Target, the Mlr4654 protein from Hyphomicrobiales: MPISYSLPAKRRAAAFIVSAMAGLFAGQALADDVTFIMKNSHENAVEVELYSQDRKHVWPGGNEVYYLDDGDSKQIKLSCQQGETICYGAWVSGDKQTYWGTGPNNKDSCEDCCYTCEGGETEEINLVE

Starting antibody Fv: VH: QVQLVQSGAEVKKPGASVKVSCKGSGYAFNRYAMHWVRQAPGQRLEWIGEINPVYDIRKYNQKFKGRVTLTVDISASTAYMELSSLRSEDTAVYYCARWPVRGKPDIWGQGTLVTVSS VL: DVVMTQSPLSLPVTPGEPASISCRSSQSFSRNNGYKRVNWYLQKPGQSPQLLIYGLSKRASGVPDRFSGSGSGTDFTLKISRVEAEDVGVYYCMQSFGYTRTFGQGTKVEIK

Co-folded model of the target and the binder:
Amino acid sequence: MPISYSLPAKRRAAAFIVSAMAGLFAGQALADDVTFIMKNSHENAVEVELYSQDRKHVWPGGNEVYYLDDGDSKQIKLSCQQGETICYGAWVSGDKQTYWGTGPNNKDSCEDCCYTCEGGETEEINLVE
Amino acid sequence: QVQLVQSGAEVKKPGASVKVSCKGSGYAFNRYAMHWVRQAPGQRLEWIGEINPVYDIRKYNQKFKGRVTLTVDISASTAYMELSSLRSEDTAVYYCARWPVRGKPDIWGQGTLVTVSS
Amino acid sequence: DVVMTQSPLSLPVTPGEPASISCRSSQSFSRNNGYKRVNWYLQKPGQSPQLLIYGLSKRASGVPDRFSGSGSGTDFTLKISRVEAEDVGVYYCMQSFGYTRTFGQGTKVEIK
């Protein structure tokens, strides 16, 4: 019983797991992040979602939103796949007809609201009017 | 090479339907919205609608809503525009276009002439 | 629908001279810098349209720096600092302020 409790067998299994995971990195997308710097300069609260253009994925997900009161600034850090294109959608809380970027549910094409997941921060995205 | 290749010219009678295809190559087809634009002889460009393949979201110019249907076949990298209840004023060149995003140029198909005449 | 009105509709130019095309929208949008959702396209003779300017003032890839866009509110301008023979064709502004996209009438630029 003490030998089966000993380090050699468990450490060798852990080493195999590490080696297998290293092999998997050769064929998989790398993890990275990006931080959206968002400021609400609108008079009403704003709700925000972020949408991947590479896959059907929404941040924060789970039918939740990022919420910015009037005058708020938030740094929204996303865990993402390196090189992934991510676009923001923002709208007045309770009024999805007043929106920025892609709007709610990624409903609008947007030329200048998308950023690459490559670490670092966006410029300040100022939701005016 | 990134390109969009459209189906050939069509001649239709009033009341018929037409389905124009647009095959993309050289890029990840599903990552970009596809727009449809037409140009009647001597007239301005006119936006028909757009489709987002990843989210399967469609938008239509209200002028065409009810007569136009946009679809995609992601596995074939092909977008389709179907226009029904054709009228003589639907005579135009129909274009598909990949929506421009930051750092990526737009791409246009070569155009498909649709002629509606009795 | 938002109407985009271009002026002039015909613009004869001399190579080497500047040119300017105006576009006016029927309304201004109160969205995140909504006036910046204006694009410019060039349709050369016998070709499909091609993007020149997006986001009001950003040049598309491969577009020479003699092309510039500007504007605010409801008034937008495309400028060509020195017209070249290859610049002939019809120029269109387009707005994407909301649900729909609307093109202007076009401005035909030709060498006089």

The site is a patch of strands and loops. An acidic loop carrying D108, E111 and D112 meets basic side chains from both antibody chains, while the stretch from S52 to H57 faces CDR-H1 and CDR-H2. Antibody residues are marked HC (heavy chain) or LC (light chain), unmarked residues belong to the target, and numbering is sequential along each chain. Structures and outcomes are computed rather than measured, with each substitution judged from a model of the interface.

Round 1 tries LC N32F, and predicted binding is essentially unchanged. In CDR-L1, the asparagine lies against W100, whereas the phenylalanine lies against Q97. The ring seems merely to trade one contact for another. The starting design remains the parent sequence, the best so far and the base for the next round.

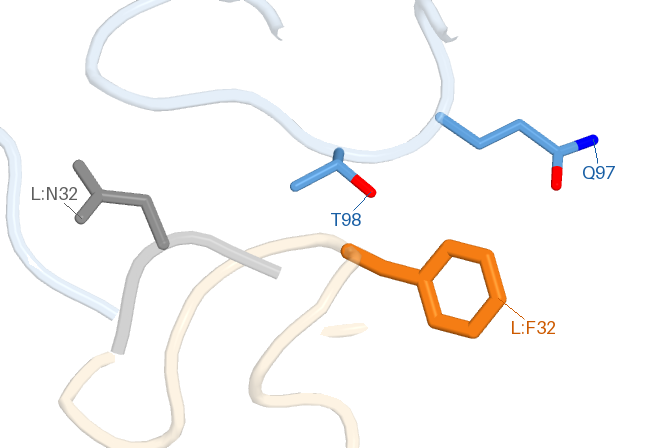
LC N32F near Q97 and T98, with the old binder laid onto the new pose; the old side chain is gray, the new one orange and target residues blue. In every panel, a dashed line is a polar contact in that particular model; some don't hold up in repeat predictions, and the text doesn't count them.

Round 2, HC K59D + HC R102Q, ranks far worse and is dropped. In the parent sequence, HC K59 forms a salt bridge with D108, and HC R102 pairs with D112 and E123. The variant cannot be placed reliably. Losing positive charge against an acidic surface is a likely cause, though the two effects cannot be separated.

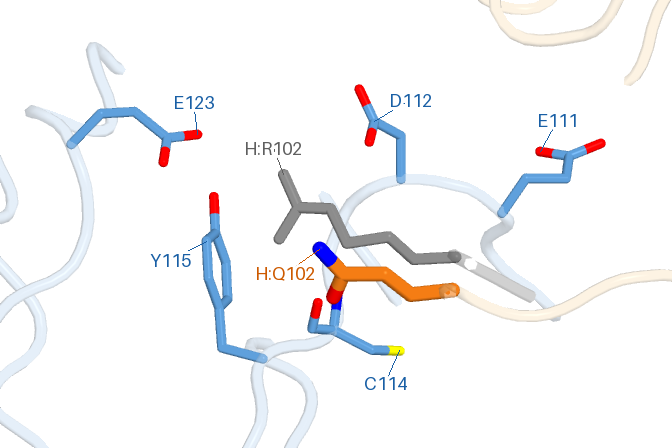
HC R102Q near E111, D112, Y115 and E123, with the variant laid onto the earlier pose.

In round 3, HC V54K + HC V101R sharply reduces predicted binding. HC V54 normally rests against R55 and K56, where a lysine could be repelled. HC V101 only grazes C110 and E111, and arginine may fit poorly there. With no dependable pose, both ideas are conjecture, and the parent sequence stands.

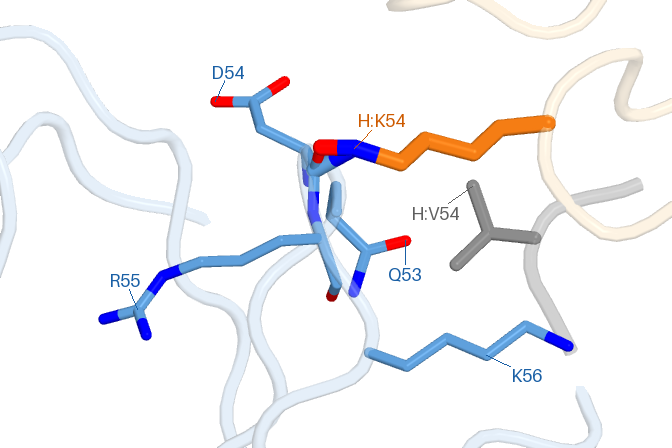
HC V54K beside Q53, D54, R55 and K56.

Round 4 brings HC Y55W + LC N32G, which outperforms the parent sequence in silico. The CDR-H2 tyrosine hydrogen-bonds to the backbones of S52 and H57 and contacts K56 and N106. Tryptophan keeps the S52 bond and spreads its larger ring across Y51, K56, H57 and V58. LC G32 only brushes the target, and LC N33 takes over the W100 contact. Broader packing, a more flexible light-chain loop or both may be responsible. Both substitutions are carried forward.

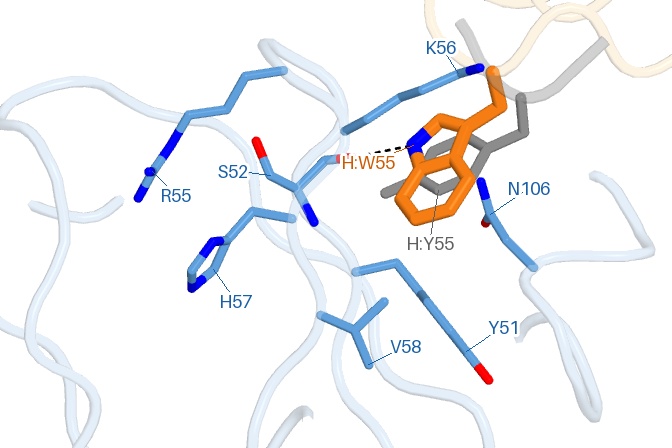
HC Y55W among Y51, S52, K56, H57, V58 and N106.

With HC V101N in round 5, predicted binding is greatly improved. Valine makes little contact from this CDR-H3 position, but asparagine hydrogen-bonds to the backbones of C113 and C114 and sits against C114. A short amide probably satisfies main-chain groups that a hydrocarbon cannot. Elsewhere, HC N30 gains a bond to the Q53 backbone, HC R102 gains one to the C114 backbone, and HC R31 meets T85. This variant becomes the parent sequence.

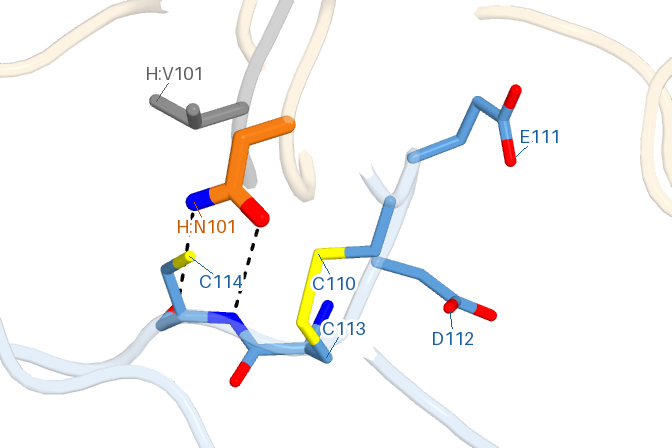
HC V101N alongside the target segment from C110 to C114.

Round 6, HC R102K, ranks about the same and is not kept. Lysine preserves the E123 salt bridge, the main-chain bond with E111 and the packing against D112 and Y115, while bonding to the backbone of D112 in place of C114. LC G32 and LC Y35 also gain bonds to E129, with no net benefit. Either long, basic side chain appears to serve.

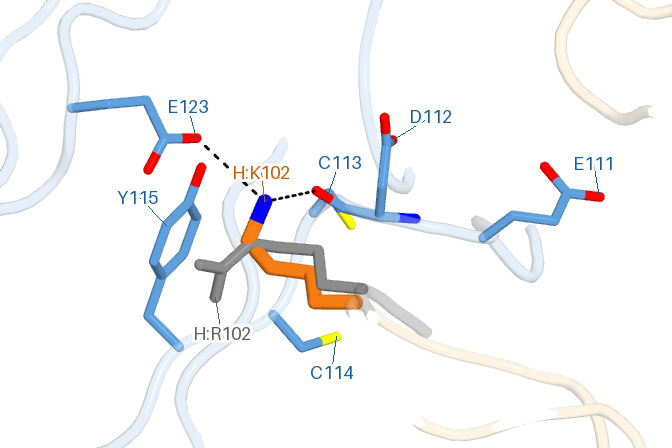
HC R102K with E111, D112, C114, Y115 and E123.

HC Y32G, in round 7, underperforms in silico and is set aside. This CDR-H1 tyrosine has no consistent target contact, and glycine scarcely reaches Q53. Yet the bonds from HC N30 to Q53 and HC H35 to S109 disappear, even as HC W55 and LC R37 gain contacts. The ring may help indirectly, by holding its loop in shape.

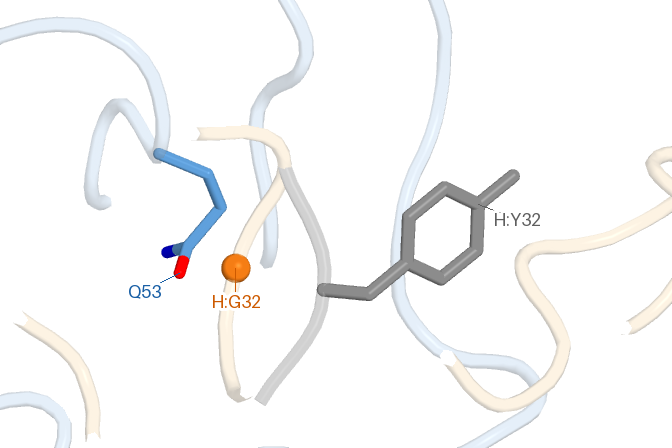
HC Y32G near Q53.

Round 8 combines HC N52R + HC R102K and ranks worse, so the parent sequence stays. In CDR-H2, HC N52 hydrogen-bonds to Q53. Arginine instead reaches the backbones of N106 and D108, and HC N30 also loses its bond to Q53. The lysine retains the links to E111 and E123. Since it is neutral on its own, suspicion falls on the arginine.

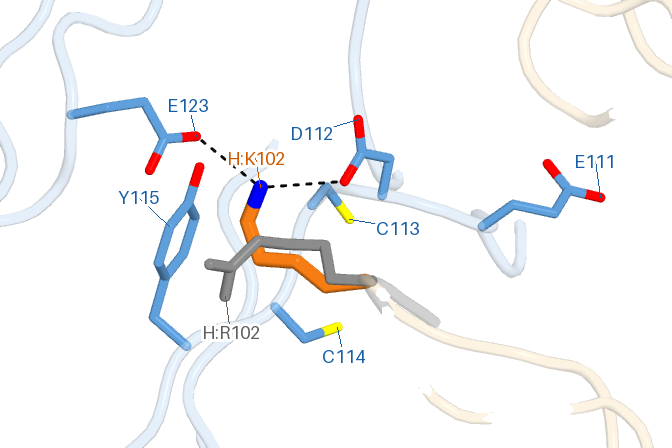
HC R102K beside E111, Y115 and E123.

Round 9, HC N101P + LC G32R, leaves predicted binding much reduced, and neither substitution is kept. Proline cannot donate a hydrogen bond, and the links to C113 and C114 give way to a glancing contact with E111. HC N30, HC H35 and HC W99 lose hydrogen bonds too. The arginine settles against T98. Losing the asparagine plausibly explains much of the drop, although the arginine may contribute.

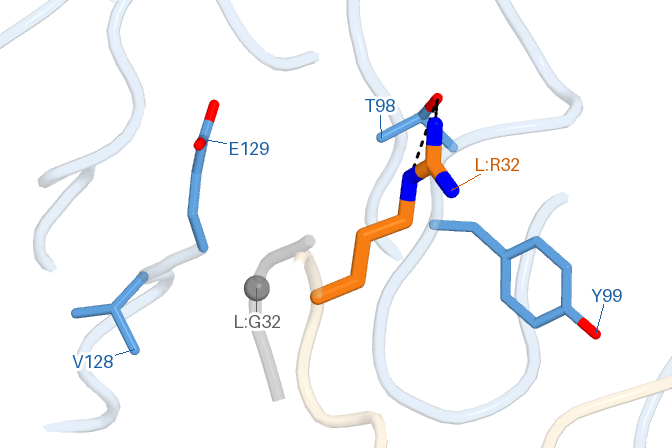
LC G32R near T98, Y99, V128 and E129, with the old binder laid onto the new pose.

For HC R31K + LC K58D in round 10, the ranking hardly moves, and the parent sequence is retained. The CDR-H1 lysine keeps arginine's salt bridge with D54 and its contacts with G83 and T85. In CDR-L2, aspartate replaces a salbridge partner for D112 with a nearby like charge. The contacts do not explain why this costs so little.

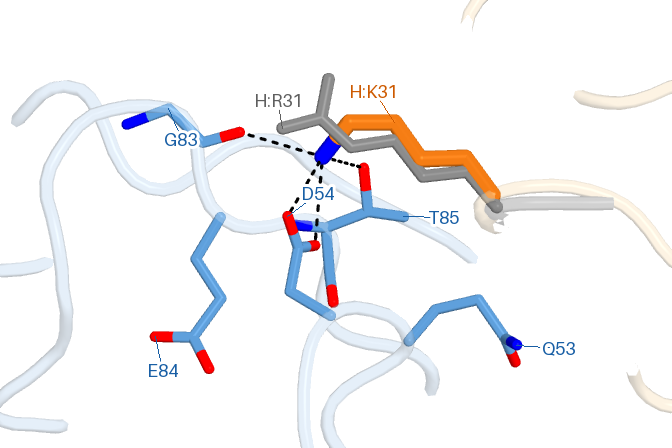
HC R31K near D54, G83 and T85.

Round 11 tests HC N52R + HC W55Y, which underperforms in silico and is discarded. This time arginine bonds to Q53 as well as N106 and D108, but HC N30 loses the Q53 backbone and HC E50 the S109 backbone. Tyrosine regains its H57 bond while giving up packing against Y51, H57 and V58. Either substitution could account for the decline.

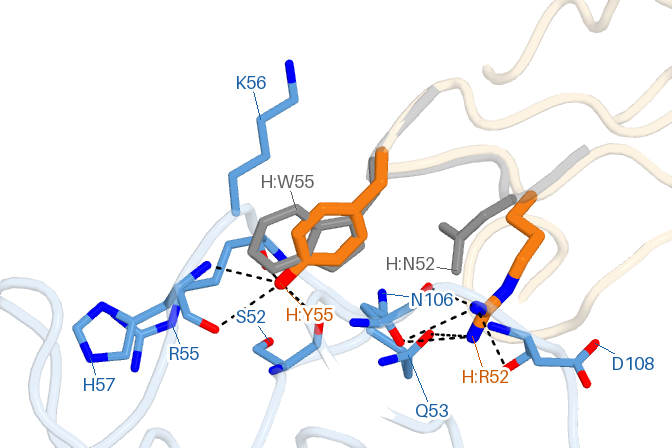
HC W55Y + HC N52R with S52, Q53, K56, H57, N106 and D108.

In round 12, HC N52Q + HC I57L ranks worse and is not adopted. Leucine contacts N106 just as isoleucine does. Glutamine, one methylene longer than asparagine, bonds to N106 instead of Q53, and the HC N30 bond is lost again, while HC N101 adds contacts with E111 and D112. Side-chain length may matter at HC 52, though that position is never changed alone.

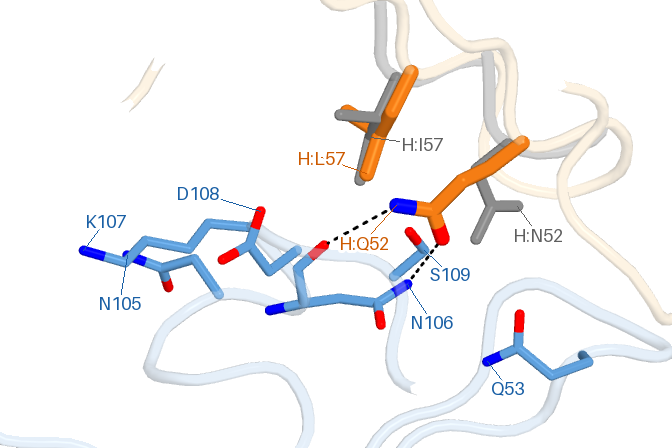
HC N52Q + HC I57L near Q53, N106 and D108.

Round 13 introduces HC R102K + HC G103D, and predicted binding is improved. Lysine keeps the links to E111 and E123, gives up the C114 bond, and hydrogen-bonds to Y115 and the D112 backbone. LC Y54 gains a bond to D112. Neither glycine nor aspartate at HC 103 makes lasting contact with the target. Because the lysine alone is neutral, the aspartate seems to matter, perhaps by shaping CDR-H3, and perhaps only alongside the lysine. Both enter the parent sequence.

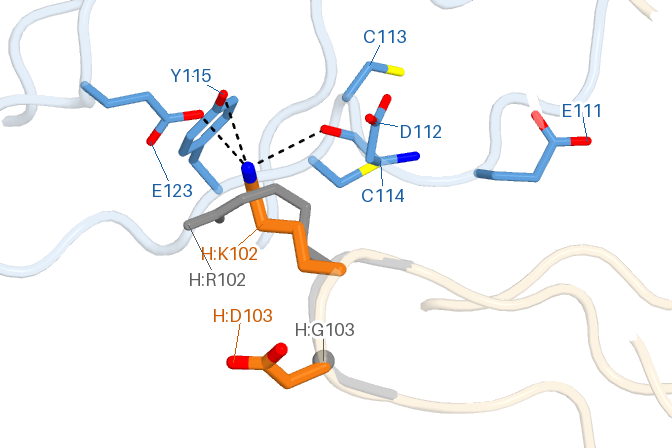
HC R102K + HC G103D with E111, D112, Y115 and E123.

Round 14, the reversion HC N101V, ranks far worse and is rejected. The bonds to C113 and C114 vanish, leaving valine just skimming E111. HC N30 loses its bond to Q53, and HC K102 and LC Y54 lose theirs to D112. This mirrors round 5 and suggests that the asparagine helps seat the wider interface.

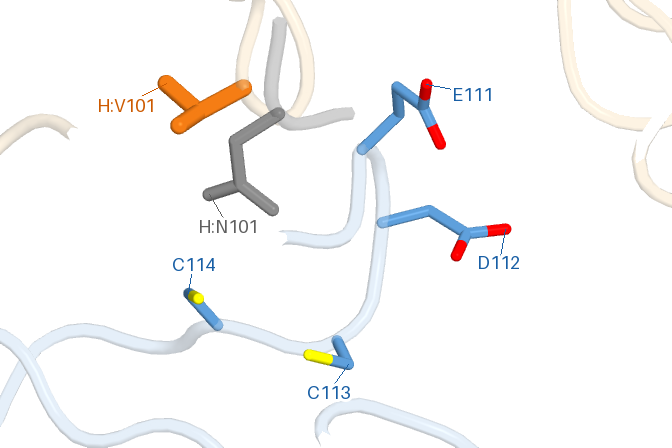
HC N101V beside E111, D112, C113 and C114.

The best design overall comes from round 13 and ranks far better than the start. It carries HC Y55W + HC V101N + HC R102K + HC G103D + LC N32G, and its interface is predicted with confidence.

Its sequence: VH: QVQLVQSGAEVKKPGASVKVSCKGSGYAFNRYAMHWVRQAPGQRLEWIGEINPVWDIRKYNQKFKGRVTLTVDISASTAYMELSSLRSEDTAVYYCARWPNKDKPDIWGQGTLVTVSS VL: DVVMTQSPLSLPVTPGEPASISCRSSQSFSRGNGYKRVNWYLQKPGQSPQLLIYGLSKRASGVPDRFSGSGSGTDFTLKISRVEAEDVGVYYCMQSFGYTRTFGQGTKVEIK

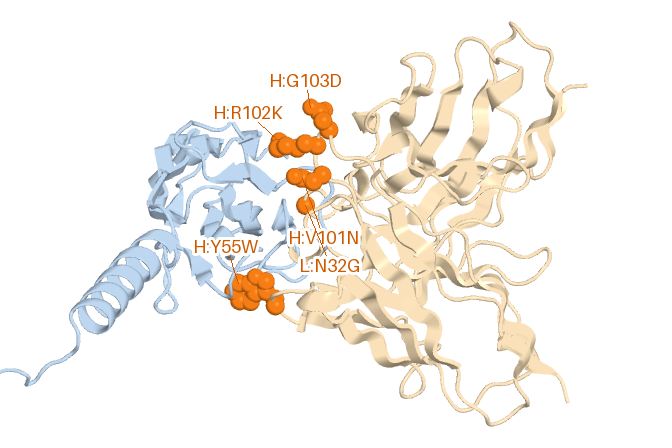
The whole final complex, with the target pale blue, the binder pale orange and side chains that differ from the start as orange spheres.

The predictions most clearly favor asparagine at HC 101, bonding to the backbones of C113 and C114. Beside it they favor a basic residue at HC 102 to pair with E123, with lysine plus HC D103 ranking best. In CDR-H2, the preferred combination is a short amide at HC 52 facing Q53, valine at HC 54 and a broad aromatic ring at HC 55, although tryptophan's gain is seen only together with LC G32. HC K59 and LC R101 supply positive charge to D108.

Designs fare worse with valine or proline at HC 101, or without the ring at HC 32. So do combinations that lengthen HC 52, strip positive charge from HC 59 and HC 102, or add it at HC 54 and HC 101. Despite the acidic site, the modelled preference is for well-placed charge, supported by hydrogen bonds to the target's backbone.